# Side-chain changes in a minibinder against a pentapeptide repeat protein

Target, a pentapeptide repeat protein from Bacillota (possibly a single domain of it): MFGANLRGADLSNANLSCASMDQMIWDIHTVFYPLQCPDSGSYIGYKKASGLVVELEIPADARRSSATSRKCRASKAKVLSITDINGNPAGGQVKSNYDPDFVYTIGEIVEVSDFDDDRWNECSTGIHHFITRAEAVIYK

Starting minibinder, 94 residues: SLRARAERSVARHYRKYAPYLARPGLTLEQRLYVVLVALKQIVAEFFANTKNPDLPENKALLLAIIKRQFKGDLPEEEVEKHFQNIFNAKPHDP

A model of the two together, with the target as the first chain:
Amino acid sequence: MFGANLRGADLSNANLSCASMDQMIWDIHTVFYPLQCPDSGSYIGYKKASGLVVELEIPADARRSSATSRKCRASKAKVLSITDINGNPAGGQVKSNYDPDFVYTIGEIVEVSDFDDDRWNECSTGIHHFITRAEAVIYK
Amino acid sequence: SLRARAERSVARHYRKYAPYLARPGLTLEQRLYVVLVALKQIVAEFFANTKNPDLPENKALLLAIIKRQFKGDLPEEEVEKHFQNIFNAKPHDP
């Protein structure tokens, strides 16, 4: 019973973090806490931008990082799709929430030149994303 | 008072995680993970419950309480570094 139903799914939540550390079969005492995103290979991530959901392919050679929350950072990503919260196509491009000159365009690669390799600087530079679409949809 | 509320908040969150910090054989990375989770919750509660949390005197008060509480768990300079990163977090996400 312990550990299986709270394992790593939402480490940003205080209760989940406590349960993960206390109830996990693979004990925090003996294993470095793994990245939320895959540590190698390419993978799909999701982020919200201007109220839309941007689907990203994080290429295998991208630097990637995460720490105590489900939110990940990557040095670059290929834009695969842009949809509204219901999954309907929503145009070919969307602007970043904070940088109007940073635009996500379907088919193009976005990149940051100053990716912060320090895992513990969790809000630092990088293309922030979640592993699941649902997480991106509920993100404020 | 703000001091009293902040002291209670820090103590409450610390008590929640103290059993994990007391486990023998924790690596630095494991200890850091637990401390960071606690700090994030403390700072979130401070912002939720404090008028003008960004005032230098209010920030300094919270940091002093945090340094005192976590004294035995991480070096003071590490606690302060991570506090500043969490407290001053801005979206660096394009």

The site consisted mostly of target loops. In the starting model, binder helix 2 gathered E29, L32, Y33 and L36 around target W120, while binder K40 formed a hydrogen bond with target T68 and a salt bridge with E122. Binder helix 4 met target N121, and the binder's C-terminal tail ran past target C123, S124 and T125 to reach K47, Y104 and H128.

All structures and effects described here were predicted by computation, and none was tested experimentally. Each mutant was compared with the baseline, the best design at that point, and every change refers to a binder residue.

## Binder helices 1 and 2

V34M was predicted to be neutral. The valine, on helix 2, had rested against target M21, and the longer methionine lay against I25 instead. One hydrophobic contact apparently stood in for another, and the starting design remained the baseline.

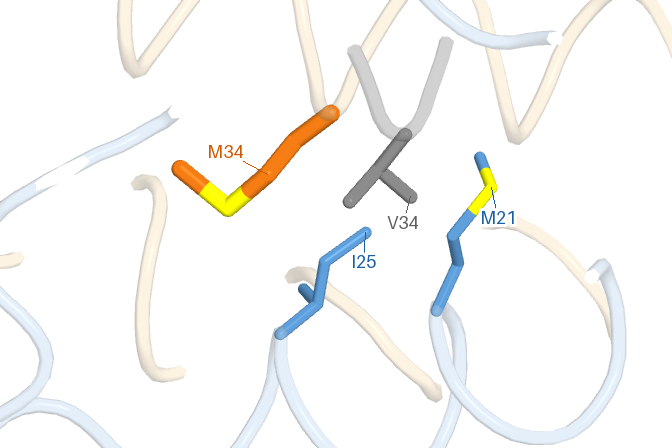
V34M is shown with the old side chain in gray, the new one in orange, and target M21 and I25 in blue. Each close-up shows one of several predicted models, with close polar atoms joined by dashes; only those that persist from model to model count as bonds in the text.

K16D, on helix 1, made no appreciable difference to predicted binding and was not kept. The binder shifted on the target, but neither lysine nor aspartate held a persistent contact, which may be why reversing the charge mattered so little.

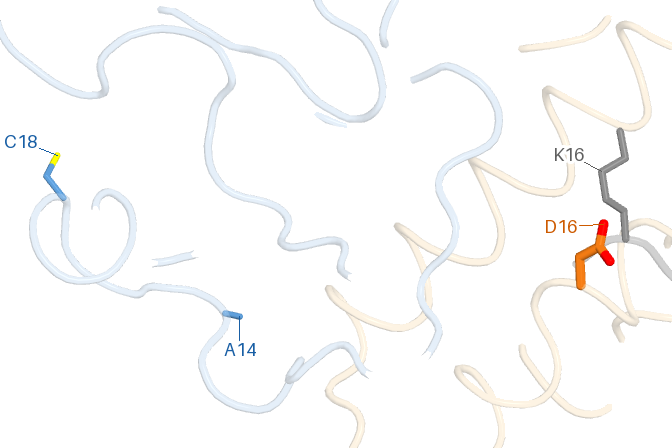
K16D is shown with target A14 and C18.

Y33F was neither favored nor disfavored by the calculation. Without its hydroxyl, this helix 2 ring still lay against target T68 and W120, but left target Y33 for W26 and V31. As the binder moved, its Y17 met target W26 and its Q30 met target F32. The rearrangement brought no net gain, so tyrosine stayed.

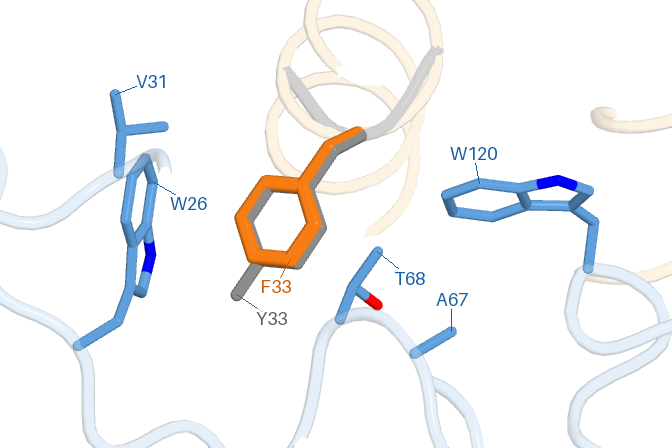
Y33F is shown with target W26, V31, A67, T68 and W120, with the old binder superposed on the new pose.

The E29M mutant was predicted to bind more weakly and was discarded. The glutamate, on helix 2, had leaned on target W120, whereas with methionine the binder could not be placed reliably. A hydrophobic side chain might seem a natural neighbor for tryptophan, but the result suggested that the carboxylate contributed something beyond packing.

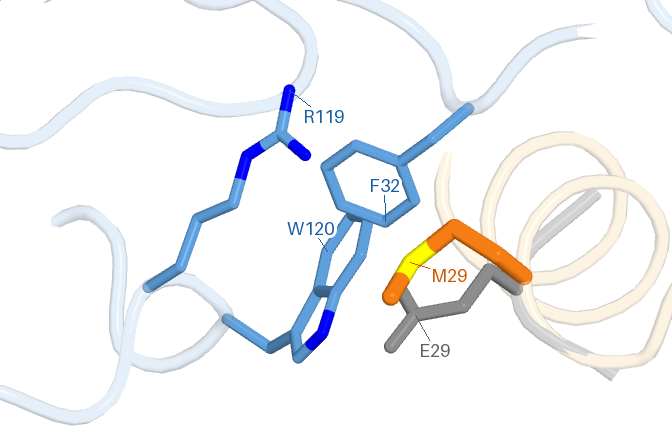
E29M is overlaid on the earlier design's pose, beside target F32, R119 and W120.

## Binder helix 4 and the C-terminal tail

H82R was predicted to bind more tightly and became the baseline. The histidine, on helix 4, had only grazed target W120. In a shifted pose, arginine packed against that ring, formed a salt bridge with target D118 and hydrogen-bonded to N121. Binder K81 also paired with target D118, and binder N85 settled against N121. Arginine's reach and positive charge probably suited a loop that presented an acid close to an aromatic ring.

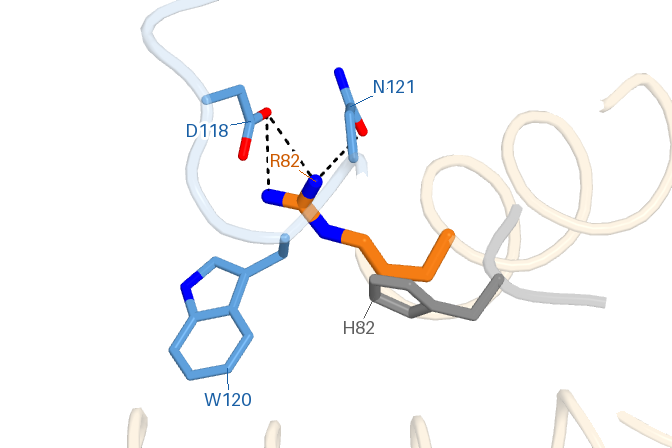
H82R is shown with target D118, W120 and N121.

The double mutant E29F/P94Q was disfavored by the calculation and was dropped. In the baseline, binder E29 touched target W120, while the terminal P94 lay against target F102 and V112 and hydrogen-bonded through its backbone to S96 and Y104. The mutant gave no dependable binding geometry. Losing the glutamate could have been enough, as with E29M, but the two changes could not be separated.

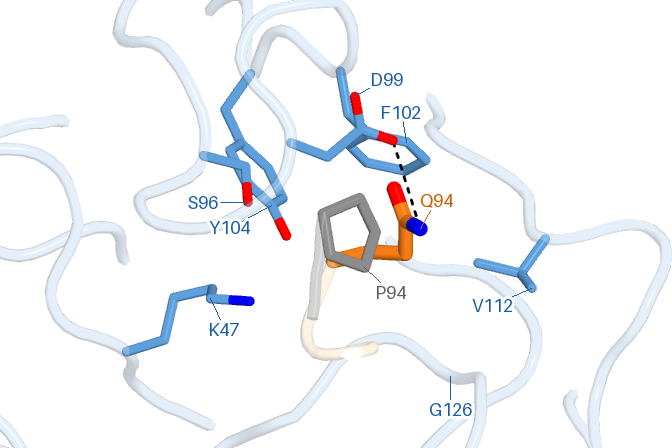
P94Q is shown with target K47, S96, F102, Y104 and V112.

H92P, in the tail, was predicted to be neutral, and histidine was retained. The histidine had contacted target S124 and T125, whereas proline met H128 as the binder repositioned. Binder N85 gained a hydrogen bond to the backbone of target C123, and binder D93 lost its bond to the backbone of H128, so gains and losses may have canceled.

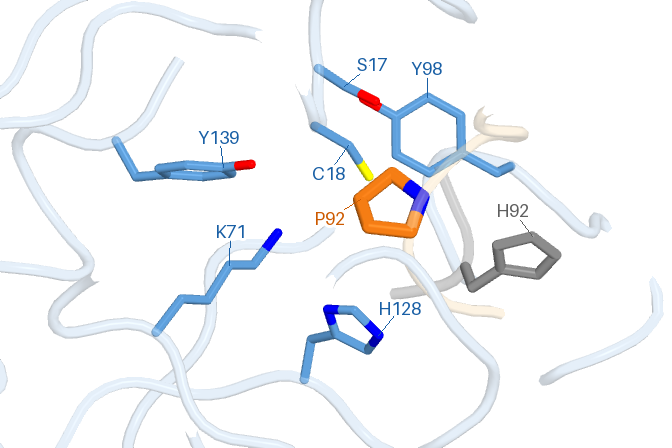
H92P is shown with target residues including Y98 and H128, with the old binder superposed on the new pose.

## The surface around target W120 and T68

L32V left predicted binding about the same and was not adopted. The shorter valine still reached target W120 from helix 2, as leucine had. A contact between binder Q30 and target Y33 disappeared at no evident cost.

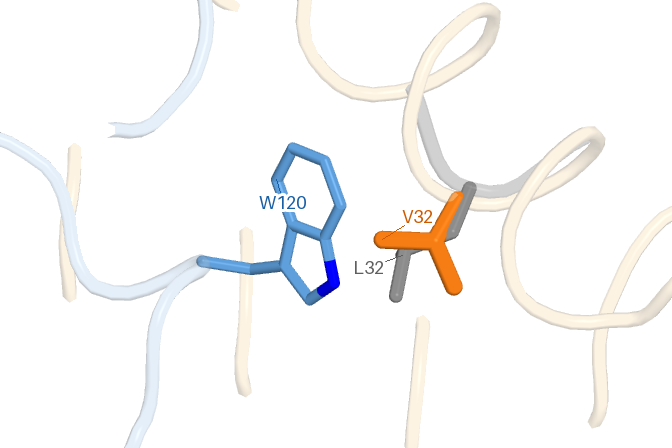
L32V is shown with target W120.

L36I was predicted to be beneficial and joined H82R in the baseline. Leucine had contacted target T68 and W120 from helix 2, while isoleucine in this model touched only W120, so the contacts did not explain the gain. Branching nearer the backbone may have given a subtly better fit.

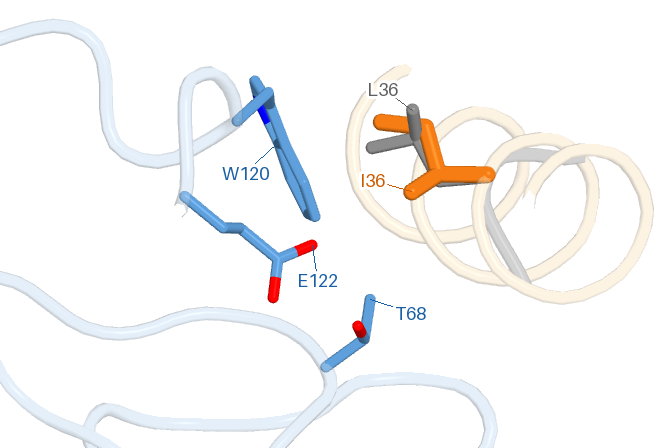
L36I is shown with target T68, W120 and E122, with the old binder superposed on the new pose.

Together, Y33F and F47K were predicted to be neutral, and neither was kept. Binder F33 preserved the tyrosine's contacts with target T68 and W120 and added F32. Position 47, farther along helix 2, had no lasting contact with the target before or after. As with Y33F alone, the hydroxyl appeared dispensable.

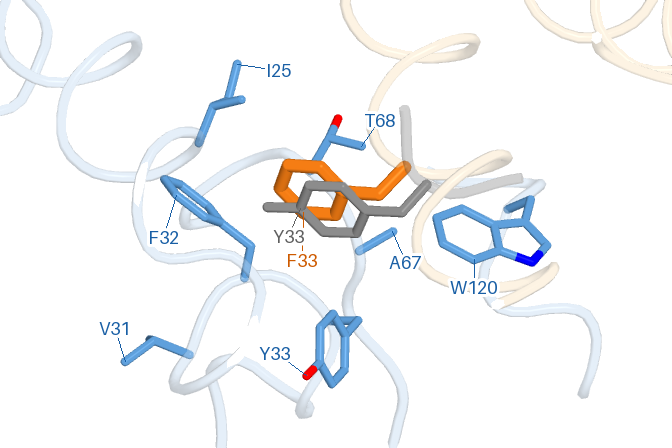
Y33F is shown with target V31, F32, Y33, T68 and W120.

The calculation was indifferent to Q41Y, and the baseline stood. Glutamine at this helix 2 position had no regular partner, whereas tyrosine reached target L6, M21 and M24. The accompanying shift also brought binder K40 against target M21. Covering more of this hydrophobic patch was apparently not enough to help.

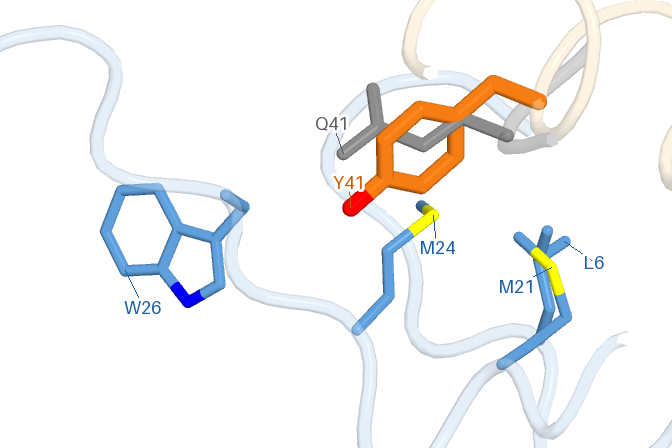
Q41Y is shown with target L6, M21, M24 and W26.

R82V was predicted to be strongly deleterious and was rejected. Arginine had tied helix 4 to target D118, W120 and N121, and with valine no reliable complex emerged. Valine is short, cannot form side-chain salt bridges or hydrogen bonds, and is a relatively poor helix former. Losing arginine's bonds was probably only part of the cause, since the starting design had docked with histidine here.

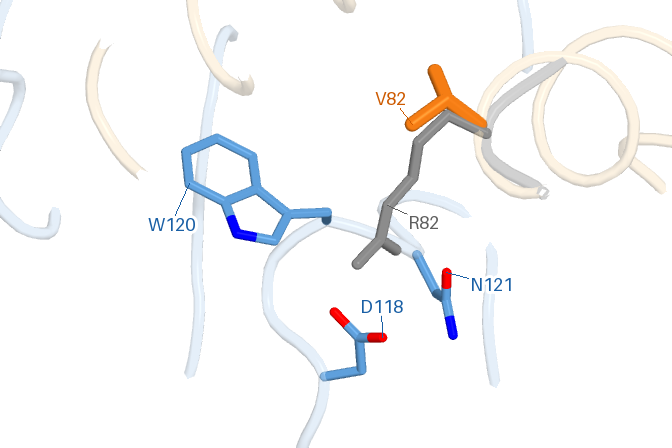
R82V is overlaid on the earlier design's pose, beside target D118, W120 and N121.

The I36R/V37R mutant was predicted to bind far more weakly and was set aside. Binder I36 had rested on target W120, and binder V37 on target M24 and T68, but the mutant's placement was uncertain. Long, charged side chains were probably hard to bury on this closely packed face of helix 2, although neither change was examined alone.

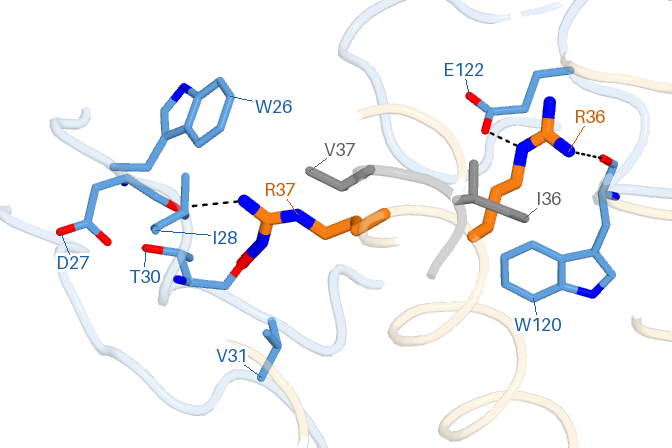
I36R and V37R are shown with target W26, D27, I28, V31, W120 and E122.

L32V, now made on the baseline containing I36, was predicted to be deleterious, so leucine stayed. Both leucine and valine touched target W120, leaving no lost contact to explain the result. The same change had been neutral alongside L36, which suggested that binder positions 32 and 36 were coupled. They lay a helical turn apart against the same tryptophan, where β-branched residues at both may have fitted poorly.

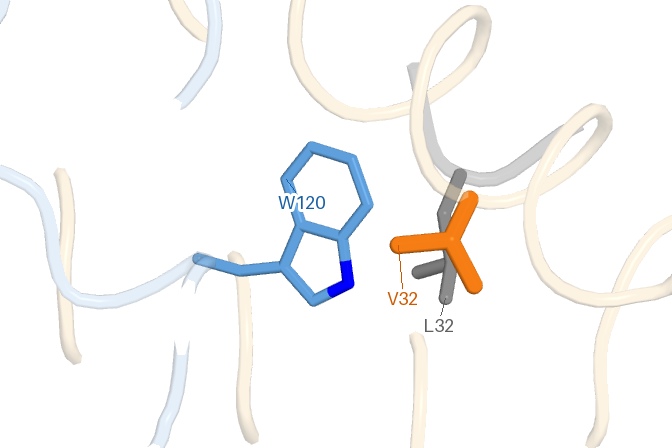
L32V is shown beside target W120.

## The target loop from R119 to T125

H92L had no clear effect on predicted binding and was not carried forward. Like histidine, leucine lay against target S124 and T125 and shared a main-chain hydrogen bond with C123. That bond required no particular side chain, which could account for the tolerance.

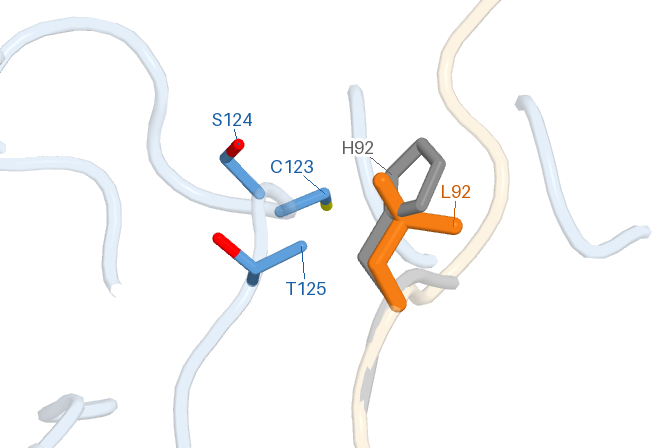
H92L is shown with target C123, S124 and T125.

N85Y was favored by the calculation and entered the baseline. The asparagine, on helix 4, had touched and hydrogen-bonded to target N121. Tyrosine gave up that bond but spread across target N121 and C123, and hydrogen-bonded to the backbone of C123 and S124. Its ring probably covered the loop while carrying the hydroxyl to exposed main-chain groups.

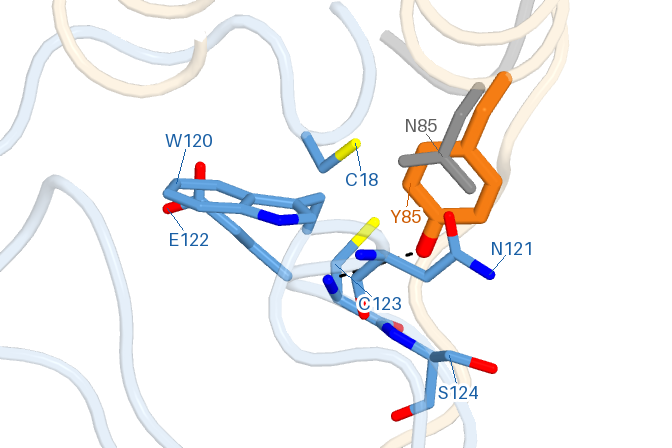
N85Y is shown with target W120, N121, E122, C123 and S124.

The Q84K/H92K mutant was predicted to bind more tightly, and both changes were carried forward. Position 84, on helix 4, had no stable target contact with either residue, and K92 reproduced histidine's contacts with target C123, S124 and T125. The pose shifted, bringing binder P94 against target I127. That contact may have helped, as may extra positive charge near a loop bearing target D118 and E122, but neither lysine could be credited individually.

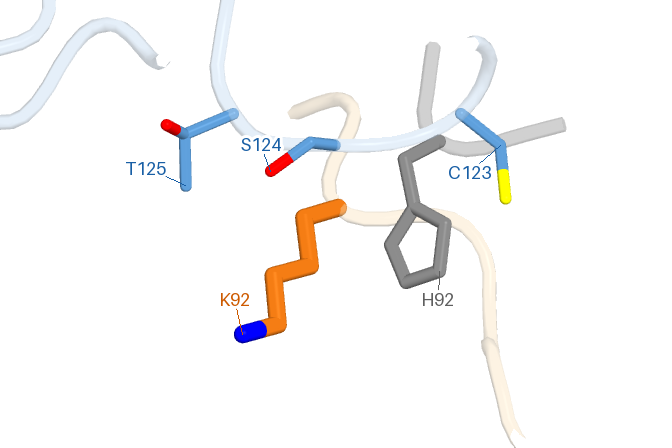
H92K is shown with target C123, S124 and T125.

The reversion Y85N was predicted to weaken binding, and tyrosine was retained. Asparagine recovered its hydrogen bond to target N121 but lacked the tyrosine's bonds to the backbone of C123 and S124. In the shifted pose, binder Q30, A89 and P91 met target V31, C123 and Y98, respectively, without making up the difference. This supported a contribution from tyrosine in the new background too.

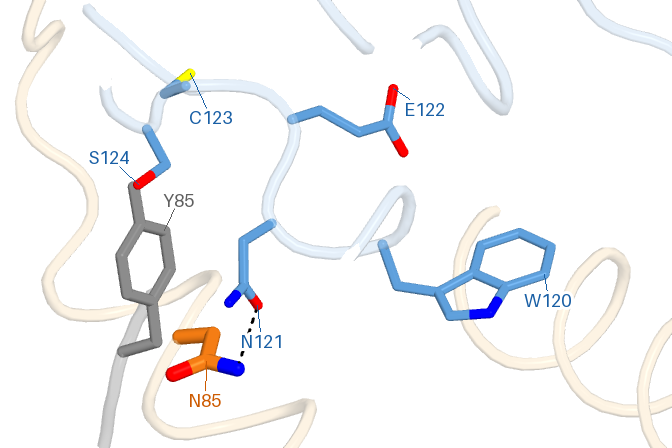
Y85N is shown with target W120, N121, E122, C123 and S124.

E29K was disfavored by the calculation and was not adopted. In this baseline, the glutamate formed a salt bridge with target R119 while resting against W120. Lysine kept the tryptophan contact but placed a positive charge near R119. Attraction had probably turned to repulsion, and a preference for an acid here would also account for E29M.

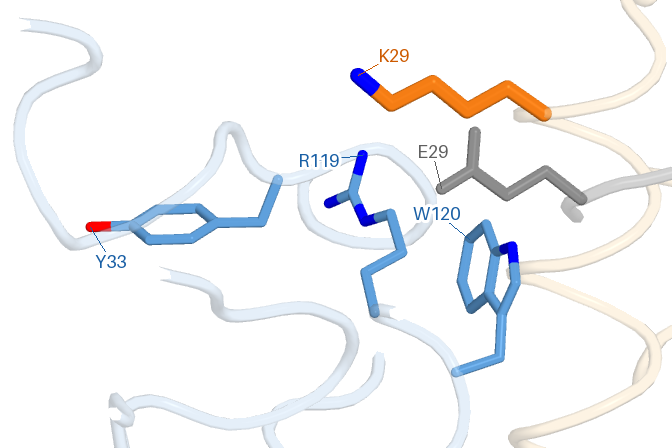
E29K is shown with target Y33, R119 and W120.

## The interface as a whole

The best design carried L36I, H82R, Q84K, N85Y and H92K. It was predicted to bind far more tightly than the starting design, and its interface was modeled with confidence.

Final sequence: SLRARAERSVARHYRKYAPYLARPGLTLEQRLYVVIVALKQIVAEFFANTKNPDLPENKALLLAIIKRQFKGDLPEEEVEKRFKYIFNAKPKDP

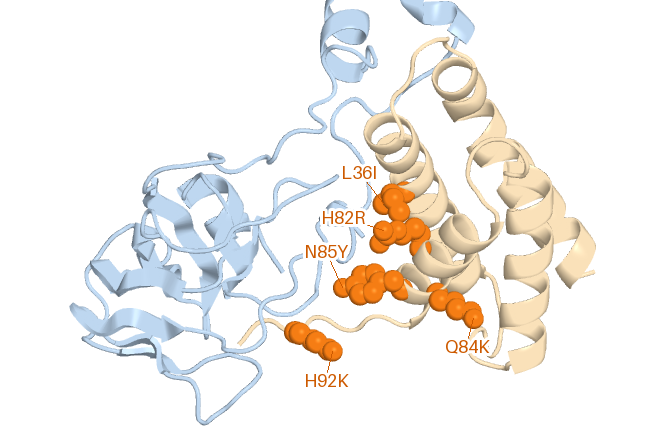
The whole final complex is shown with the target in pale blue, the binder in pale orange, and the side chains that differ from the start as orange spheres.

The predictions favored a binder that surrounded target W120 with nonpolar surface and matched the charges beside it. On binder helix 2, this meant leucine at 32, isoleucine at 36 and an aromatic ring at 33, where tyrosine and phenylalanine fared alike. In the final model, binder Y33, I36 and V37 also covered target T68. Around this core, the calculation preferred glutamate at 29, facing target R119, and arginine at 82, spanning target D118 and W120. Binder K40 paired with target E122, although it was never varied.

Along the same target loop, the predictions favored tyrosine at binder position 85, which combined packing with hydrogen bonds to the target backbone. Position 92 accepted varied side chains, and lysine there was favored together with lysine at 84. Binder D93 and P94 held the tail against target K47, F102, Y104, V112, I127 and H128, but their individual contributions were not isolated.

The changes to avoid, according to the calculation, were removing or reversing the charge at 29, putting valine at 82, introducing arginines at both 36 and 37, returning 85 to asparagine, and shortening L32 to valine beside I36. New hydrophobic contacts from binder positions 34 and 41 offered no predicted advantage.